Client: Which surface of the target does this minibinder cover? The target is the BREX protein BrxB from Bacillus cereus.

Target sequence: MRRINERLDEILPKITDASFRENKGLGNEIGFYIFDYDPKYEMLVREHIVYMQERLKNDSSLHIREFDLYEVMLEILEEKGYLQKNIDMEQKKGSDFILNATRKALRLTSNNDLVVQYITDRVQPNDIVFLTGVGKVFPIIRSHTILNNLHKAVDNVPLVMFFPGTYDGLELVLFGEIKDDNYYRAFQLIDK

Starting binder: LSKEERRARRQRALYQQRLARSYFRKELEAEYKGMDPEEAERRIQARLESLSQKLNSVLAGDE

This is the structural model for those sequences.
Amino acid sequence: MRRINERLDEILPKITDASFRENKGLGNEIGFYIFDYDPKYEMLVREHIVYMQERLKNDSSLHIREFDLYEVMLEILEEKGYLQKNIDMEQKKGSDFILNATRKALRLTSNNDLVVQYITDRVQPNDIVFLTGVGKVFPIIRSHTILNNLHKAVDNVPLVMFFPGTYDGLELVLFGEIKDDNYYRAFQLIDK
Amino acid sequence: LSKEERRARRQRALYQQRLARSYFRKELEAEYKGMDPEEAERRIQARLESLSQKLNSVLAGDE
């Protein structure tokens, strides 16, 4: 297992390399990538993301566009009046009911996925999308589901999911505990 | 953040933790179906504690 600092330091050189942004040799698919990490390093990863954004703030050819899925989810639920409803209804109806109602409110199983729409409305041509907050939205938003939905909708910029768990090129295991469905269409951003 | 905003964020984080634990407990109950009930509960509690520590790591950074 390589040290987390060594892996983090490789991100900026990789995403700024010309071949990365040109998506060469990838069977004509937009590059979706996963940077997996042990959850205990959450703050170190967040600090590094801020550092990379600062390093690129004056670059006119490349911009890191970060979407914290937890903040996106909260914003959508607040606009729809669901934030307080979730708390009240959990006490009365139980967690399964609330989970399903929240997923329905976000339209996670339809062509009109509101999280995907939020992201596609804001992505610009020179962006690299960073998805964060993945551990914070479990179990409402599952990692393979958001990747599949974004893959259909975001076809012109690369995307990196920061995943607190493990990904081996096939299986996503959140927190090293929770098996998700397989996701074949992403690459590890930085080898372990 | 105002005092009220910090309180709301704390309350939401606690809600997310309860939701995640409830969901994972049901998965574990299915995984351990047929096991001795005392052994199953012991394993479930260990797994839920591990989950809680990791949830704390990813949620506490927002405060």
């Amino acid at each position: 297992m390589r040290r987390i600092n060594e892996r983090l330091d490789e991100i900026l050189p990789k995403i700024t390399d010309a071949s990365f942004r040109e998506n060469k040799g990838l069977g004509n698919e937009i590059g979706f990538y996963i940077f997996d990490y042990d959850p205990k390093y959450e703050m170190l990863v967040r600090e590094h993301i801020v550092y990379m954004q600062e390093r690129l703030k004056n670059d006119s050819s490349l911009h890191i566009r970060e979407f914290d899925l937890y903040e996106v989810m909260l914003e959508i639920l607040e606009e729809k009046g669901y934030l307080q409803k979730n708390i009240d209804m959990e006490q009365k109806k139980g967690s399964d009911f609330i989970l399903n109602a929240t997923r329905k409110a976000l339209r996670l199983t339809s062509n009109n996925d509101l999280v995907v729409q939020y992201i596609t409305d804001r992505v610009q041509p020179n962006d690299i999308v960073f998805l964060t907050g993945v551990g914070k939205v479990f179990p409402i938003i599952r990692s393979h589901t958001i990747l599949n939905n974004l893959h259909k909708a975001v076809d012109n910029v690369p995307l990196v999911m920061f995943f607190p768990g493990t990904y081996d090129g096939l299986e996503l295991v959140l927190f090293g505990e929770i098996k998700d469905d397989n996701y074949y269409r992403a690459f590890q951003l930085i080898d372990k | 953040l105002s005092k009220e905003e910090r309180r709301a964020r704390r309350q939401r984080a606690l809600y997310q933790q309860r939701l995640a634990r409830s969901y994972f407990r049901k998965e574990l109950e299915a995984e351990y179906k047929g096991m001795d009930p005392e052994e199953a509960e012991r394993r479930i509690q260990a797994r839920l504690e591990s989950l809680s520590q990791k949830l704390n790591s990813v949620l506490a950074g927002d405060e």

Consultant: It covers a hydrophobic stretch of BrxB that includes Y70, L74, F138, P139 and F175, bordered by charged residues such as R46, E71, D96, K136 and E177. The 63-residue binder meets it with two helices and a short tail. All structures and binding outcomes here come from computer prediction rather than measurement. Each step makes a mutation in the template, meaning the best binder so far.

Client: Start with Y23E, in helix 1. Y23 rests against target L99, F138 and P139 and hydrogen-bonds to R142. How does the variant fare against the template?

Consultant: About equally, by prediction. Glutamate keeps only the P139 contact and sits near the target's like-charged D96. The contacts don't explain why that costs so little.

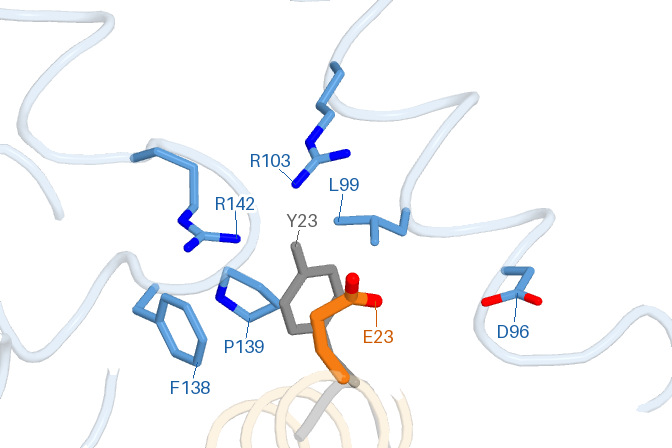
Y23E, with the old side chain in gray, the new one in orange, and target residues including D96, F138 and P139 in blue. Here and below, any dashes link polar atoms that lie close in one sampled model; the text goes by what most predictions agree on, which may be fewer bonds.

Client: A20, also in helix 1, touches target F138. Does A20F raise binding?

Consultant: It doesn't; it lowers predicted binding sharply. The ring reaches target F138, F175 and I178, but binder F24 and S50 lose touch with target E177, and binder Q16 with target Y70. The added bulk probably crowds a close-fitting spot and displaces its neighbours.

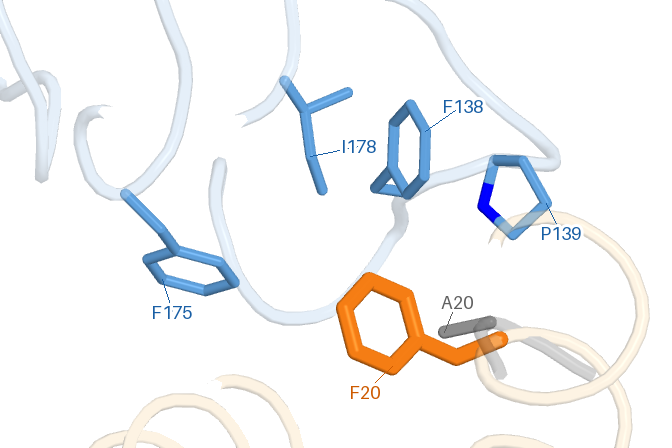
A20F beside target F138, F175 and I178.

Client: In the tail, D62 forms salt bridges with target R46 and K136 but lies near the acidic D68 and E71. What's the effect of D62L?

Consultant: Neutral, as modelled. Leucine lies against target Y70 and K136, while the salt bridges and the binder's backbone hydrogen bonds to R46 disappear. New packing and relief from repulsion may just offset those losses.

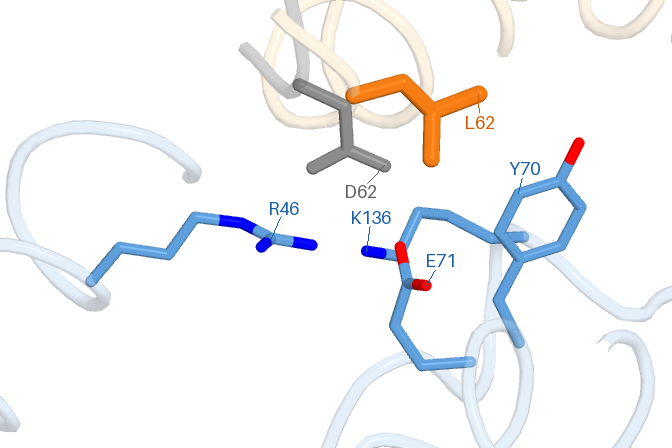
D62L among target R46, Y70, E71 and K136.

Client: L55, in helix 2, leans on target F175. Would L55T tighten or loosen the grip?

Consultant: Neither, the prediction suggests. Threonine still touches F175, so a smaller, more polar side chain seems sufficient.

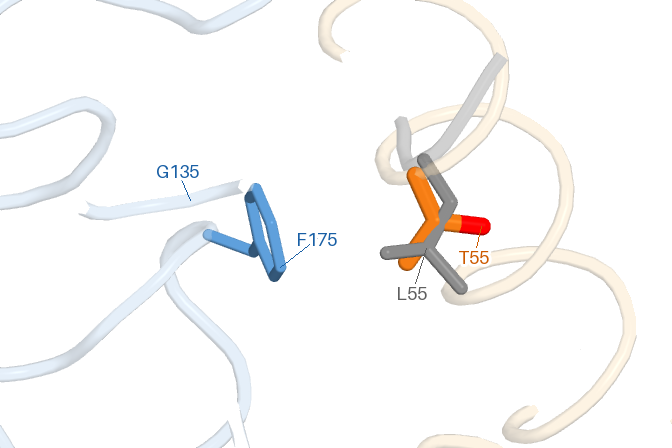
L55T with target G135 and F175.

Client: One turn earlier, L51 also meets target F175. What's the verdict on L51I?

Consultant: Neutral, with computed binding about the same. Isoleucine, which branches closer to the backbone, contacts target E177 and I178 instead, apparently an even trade.

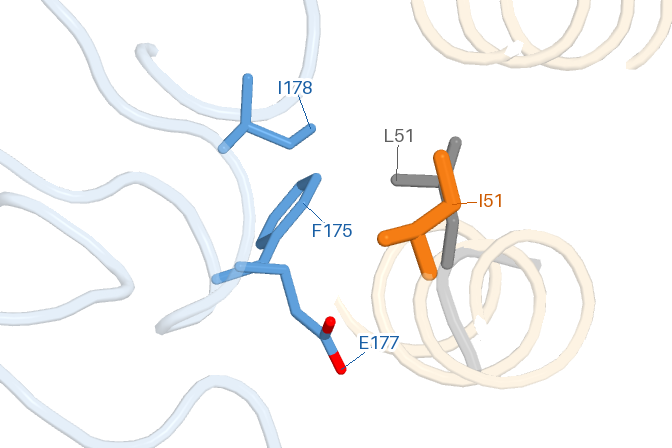
L51I near target F175, E177 and I178.

Client: R9, in helix 1, makes a salt bridge with target E71. Would you expect R9K to destabilise the complex?

Consultant: No, its stability is expected to hold. Lysine keeps the positive charge but only grazes E71, which suggests the bridge contributes little.

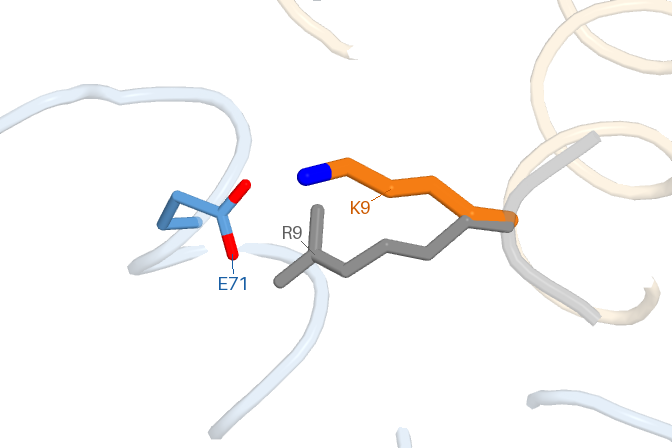
R9K opposite target E71.

Client: A turn along, R12 lies against target L74. How does R12M compare with the template?

Consultant: It is predicted to do about as well. Methionine touches target L74 and L83, plausibly standing in for the hydrocarbon stem of arginine.

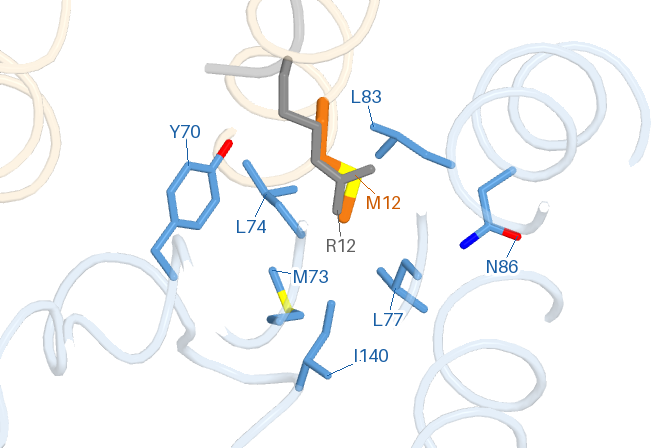
R12M with target residues including L74 and L83.

Client: S22, in helix 1, hardly reaches target S95. Say whether S22Q raises binding.

Consultant: It doesn't; modelled binding is flat. The longer glutamine hydrogen-bonds to S95, but that may be worth little more than the bonds to water it replaces.

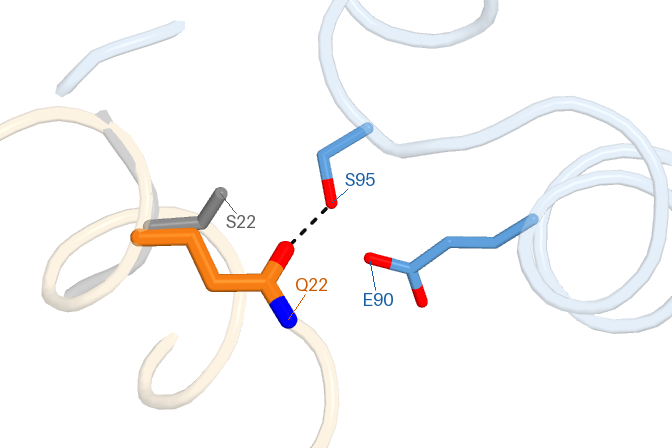
S22Q beside target E90 and S95.

Client: Back to Y23, with its ring on target L99, F138 and P139 and its hydrogen bond to R142. What effect does Y23R have?

Consultant: A neutral one, in the prediction. Arginine retains the L99 and P139 contacts, though it brings a positive charge near R142. The position seems to tolerate either charge.

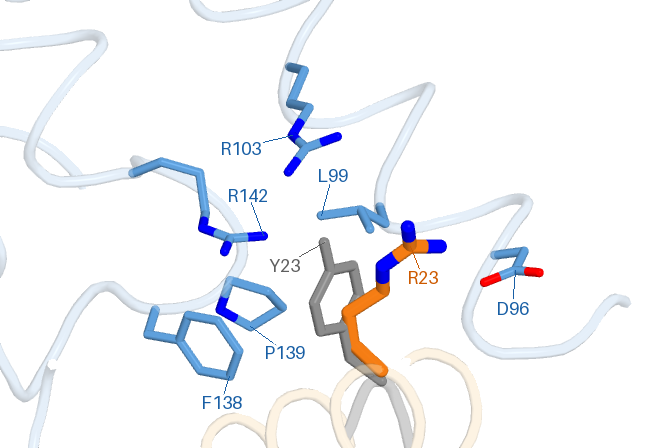
Y23R among target L99, F138, P139 and R142.

Client: K54, in helix 2, touches target P39 and F175, hydrogen-bonds to the F175 backbone and forms a salt bridge with E177. Would K54N tighten or loosen the grip?

Consultant: Tighten it slightly, by prediction, so this variant becomes the template. Asparagine stays against P39 and F175 but gives up both polar interactions. A short, neutral side chain may sit more comfortably here, though the contacts alone don't account for the gain.

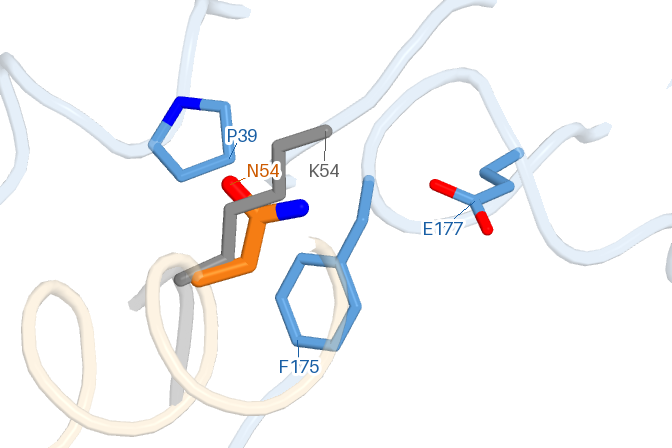
K54N with target P39, F175 and E177.

Client: On the K54N template, Y23 still meets target L99, F138, P139 and R142. What's the verdict on Y23E here?

Consultant: Neutral: predicted binding hardly moves. Glutamate again touches P139 and lies close to target D96. The change in helix 2 seems to make the binder no more dependent on this tyrosine.

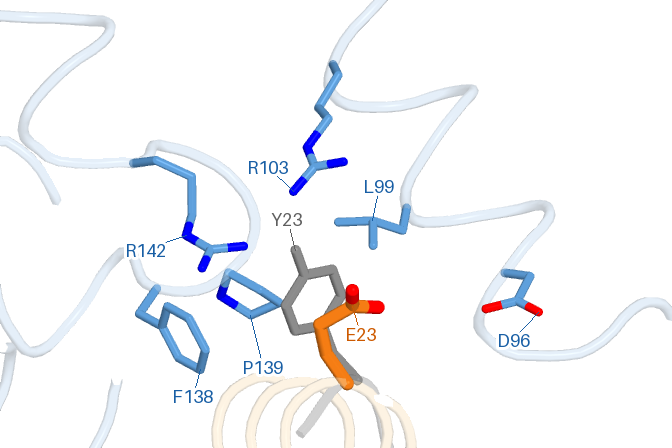
Y23E near target D96, L99, F138 and P139.

Client: L59, at the end of helix 2, contacts target K136. Would you expect L59F to destabilise the complex?

Consultant: No, the complex is predicted to be more stable, and the template becomes K54N/L59F. Phenylalanine keeps the K136 contact and also reaches target Y70, with no contacts changing elsewhere. The larger ring probably adds aromatic packing where there is room for it.

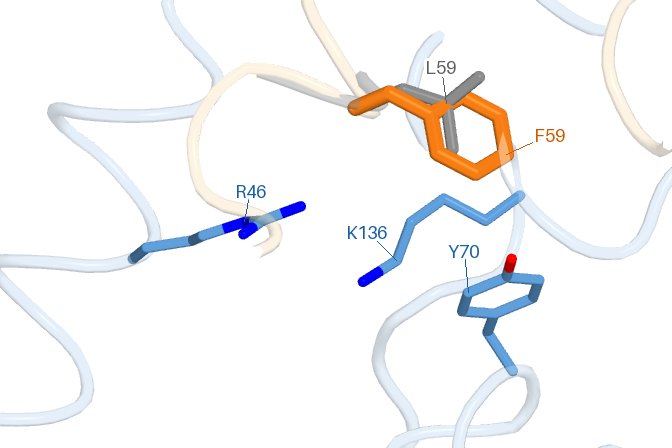
L59F beside target R46, Y70 and K136.

Client: In this template, R12 touches target L74 and L83 and hydrogen-bonds to N86. How does R12L fare?

Consultant: About equally, as computed. Leucine holds on to L74 alone, while a salt bridge appears between binder E27 and target R142. Either that compensates, or the lost contacts matter little.

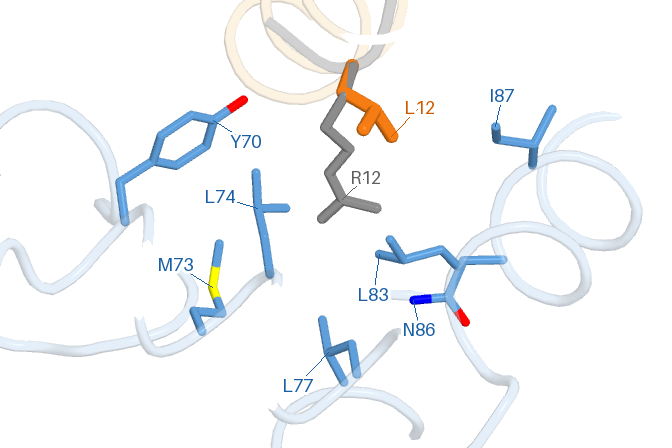
R12L with target residues including L74, L83 and N86.

Client: With K54N/L59F in place, Y23 has the same target partners: L99, F138, P139 and R142. Does Y23E raise binding in this setting?

Consultant: It doesn't; predicted binding stays level. Glutamate touches F138 and P139, still near target D96. Binder E27 pairs with R142, perhaps making up for the lost hydrogen bond, although the earlier steps tolerate the mutation without that pairing.

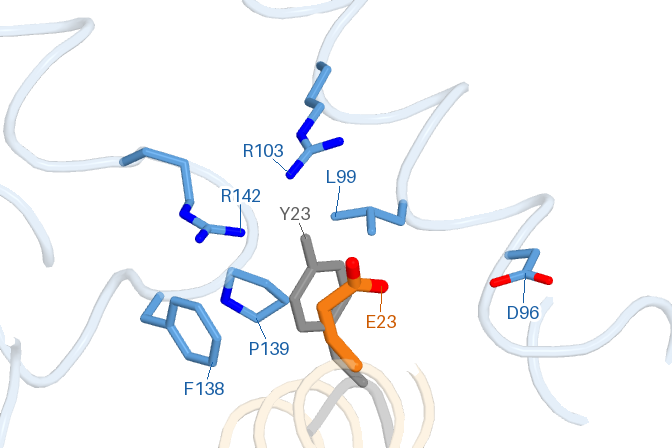
Y23E among target D96, F138, P139 and R142.

Client: The tail's D62 now rests on target K136 and forms a salt bridge with it, close to the like-charged E71. What's the effect of D62M?

Consultant: Neutral, by prediction. Methionine lies along target Y70 and K136, and the backbone of binder A60 bonds to target R46. Swapping the charge for nonpolar contact again appears to break even.

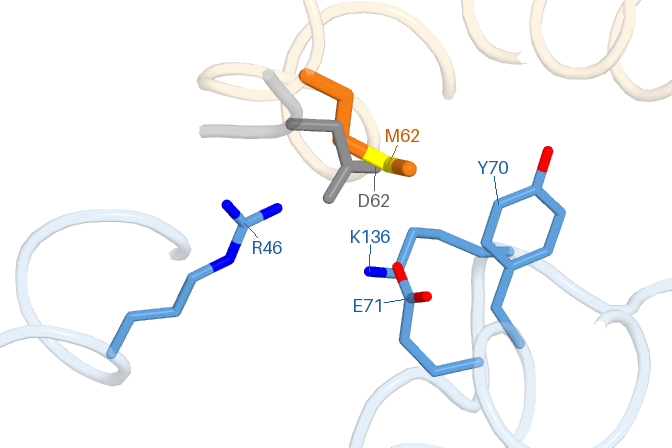
D62M with target R46, Y70, E71 and K136.

Client: And D62L on this template, replacing that same aspartate beside target K136 and E71: a tighter or a looser grip?

Consultant: Neither is expected. This time leucine finds no lasting contact with the target. The aspartate's attraction to K136 and repulsion from E71 may roughly cancel, leaving little to lose.

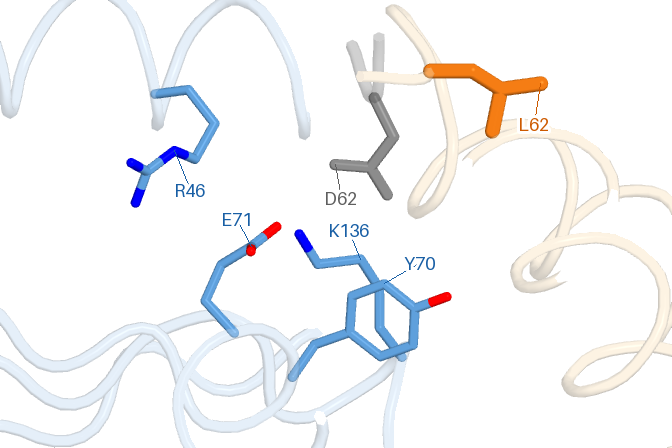
D62L shown with target Y70, E71 and K136.

Client: What's the verdict on R12N, given that the arginine reaches target L74, L83 and N86?

Consultant: Neutral, with modelled binding essentially unchanged. Of those partners, asparagine keeps just L74. Every residue tried here touches L74, so that may be all the position needs to do.

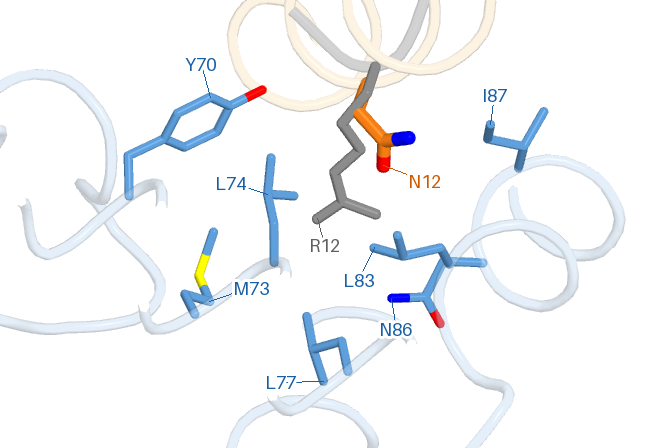
R12N near target L74, L83 and N86.

Client: D62Y replaces the tail aspartate, paired with target K136 and close to E71, with a tyrosine. Would you expect it to destabilise the complex?

Consultant: No, the prediction is a slightly more stable complex, and D62Y joins the template. Tyrosine lies against target Y70 and K136 and hydrogen-bonds to E71 and K136. The backbone of binder A60 bonds to target R46, while binder R9 loses its bridge to E71. Methionine offers similar packing and the same A60 bond without a benefit, so tyrosine's ring or its hydrogen bonds probably make the difference.

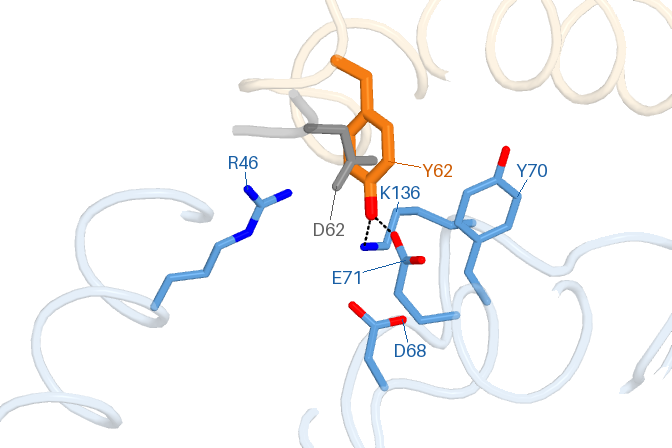
D62Y among target R46, Y70, E71 and K136.

Client: On K54N/L59F/D62Y, Y23 still sits on target L99, F138 and P139 and bonds to R142. How does Y23E fare against this template?

Consultant: About equally, in the prediction, so the tyrosine stays. Glutamate keeps P139 and neighbours target D96, while binder L19 picks up the L99 contact. The same result on each template suggests that the ring is dispensable.

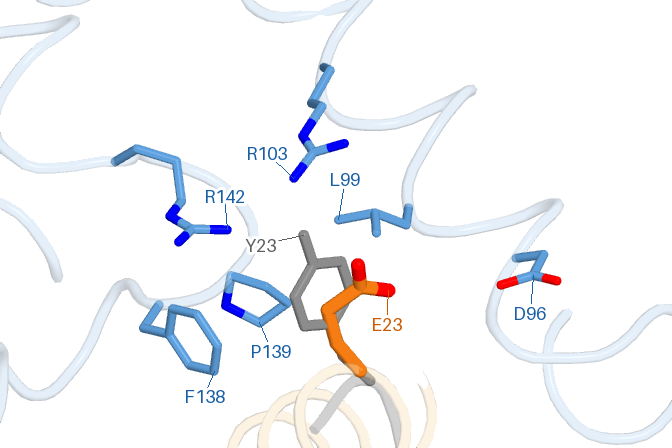
Y23E beside target D96, L99, P139 and R142.

Client: Which design ranks best overall?

Consultant: K54N/L59F/D62Y. Its predicted binding is far better than that of the starting binder, and its interface is modelled with confidence. L59F gives the clearest gain, with slight ones from K54N and D62Y.

Its sequence: LSKEERRARRQRALYQQRLARSYFRKELEAEYKGMDPEEAERRIQARLESLSQNLNSVFAGYE

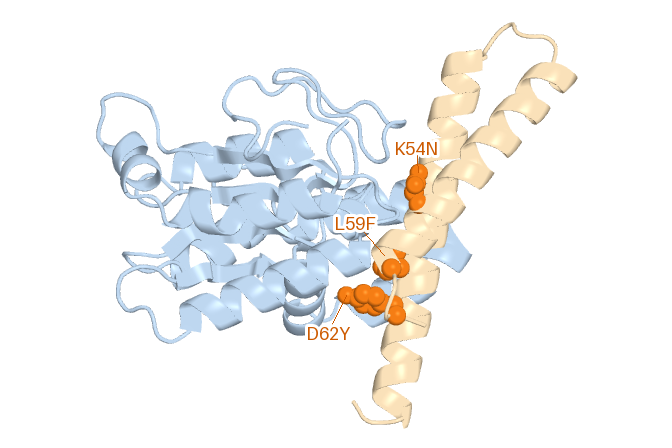
The whole final complex, with the target in pale blue, the binder in pale orange and the side chains of K54N/L59F/D62Y as orange spheres.

Client: So what does this target want from a binder?

Consultant: The predictions favour aromatic side chains against target Y70 and K136: phenylalanine at binder position 59, and at 62 a tyrosine, which can both pack and hydrogen-bond. Leucine or methionine at 62 brings no gain. At binder position 54, beside target P39 and F175, asparagine is slightly preferred to lysine.

Much of the remaining modelled interface is hydrophobic. Binder Y15, L19, A20 and F24 run across target I87, P139, F138 and I178, while binder L51, L55 and V58 gather around target F175. Binder Q16 hydrogen-bonds to the target backbone, and binder R18, K26 and R47 pair with target E90, D96 and E177, respectively. Most of these positions are not varied, so their importance is inferred from contacts alone.

Binder positions 9, 12, 22, 23, 51 and 55 accept the mutations tried with little predicted effect, so a hydrogen bond or salt bridge gained or lost is a poor guide by itself. The thing to avoid is bulk at binder position 20, facing target F138. Phenylalanine is favoured at 59 but strongly disfavoured at 20, where the predictions prefer the small alanine.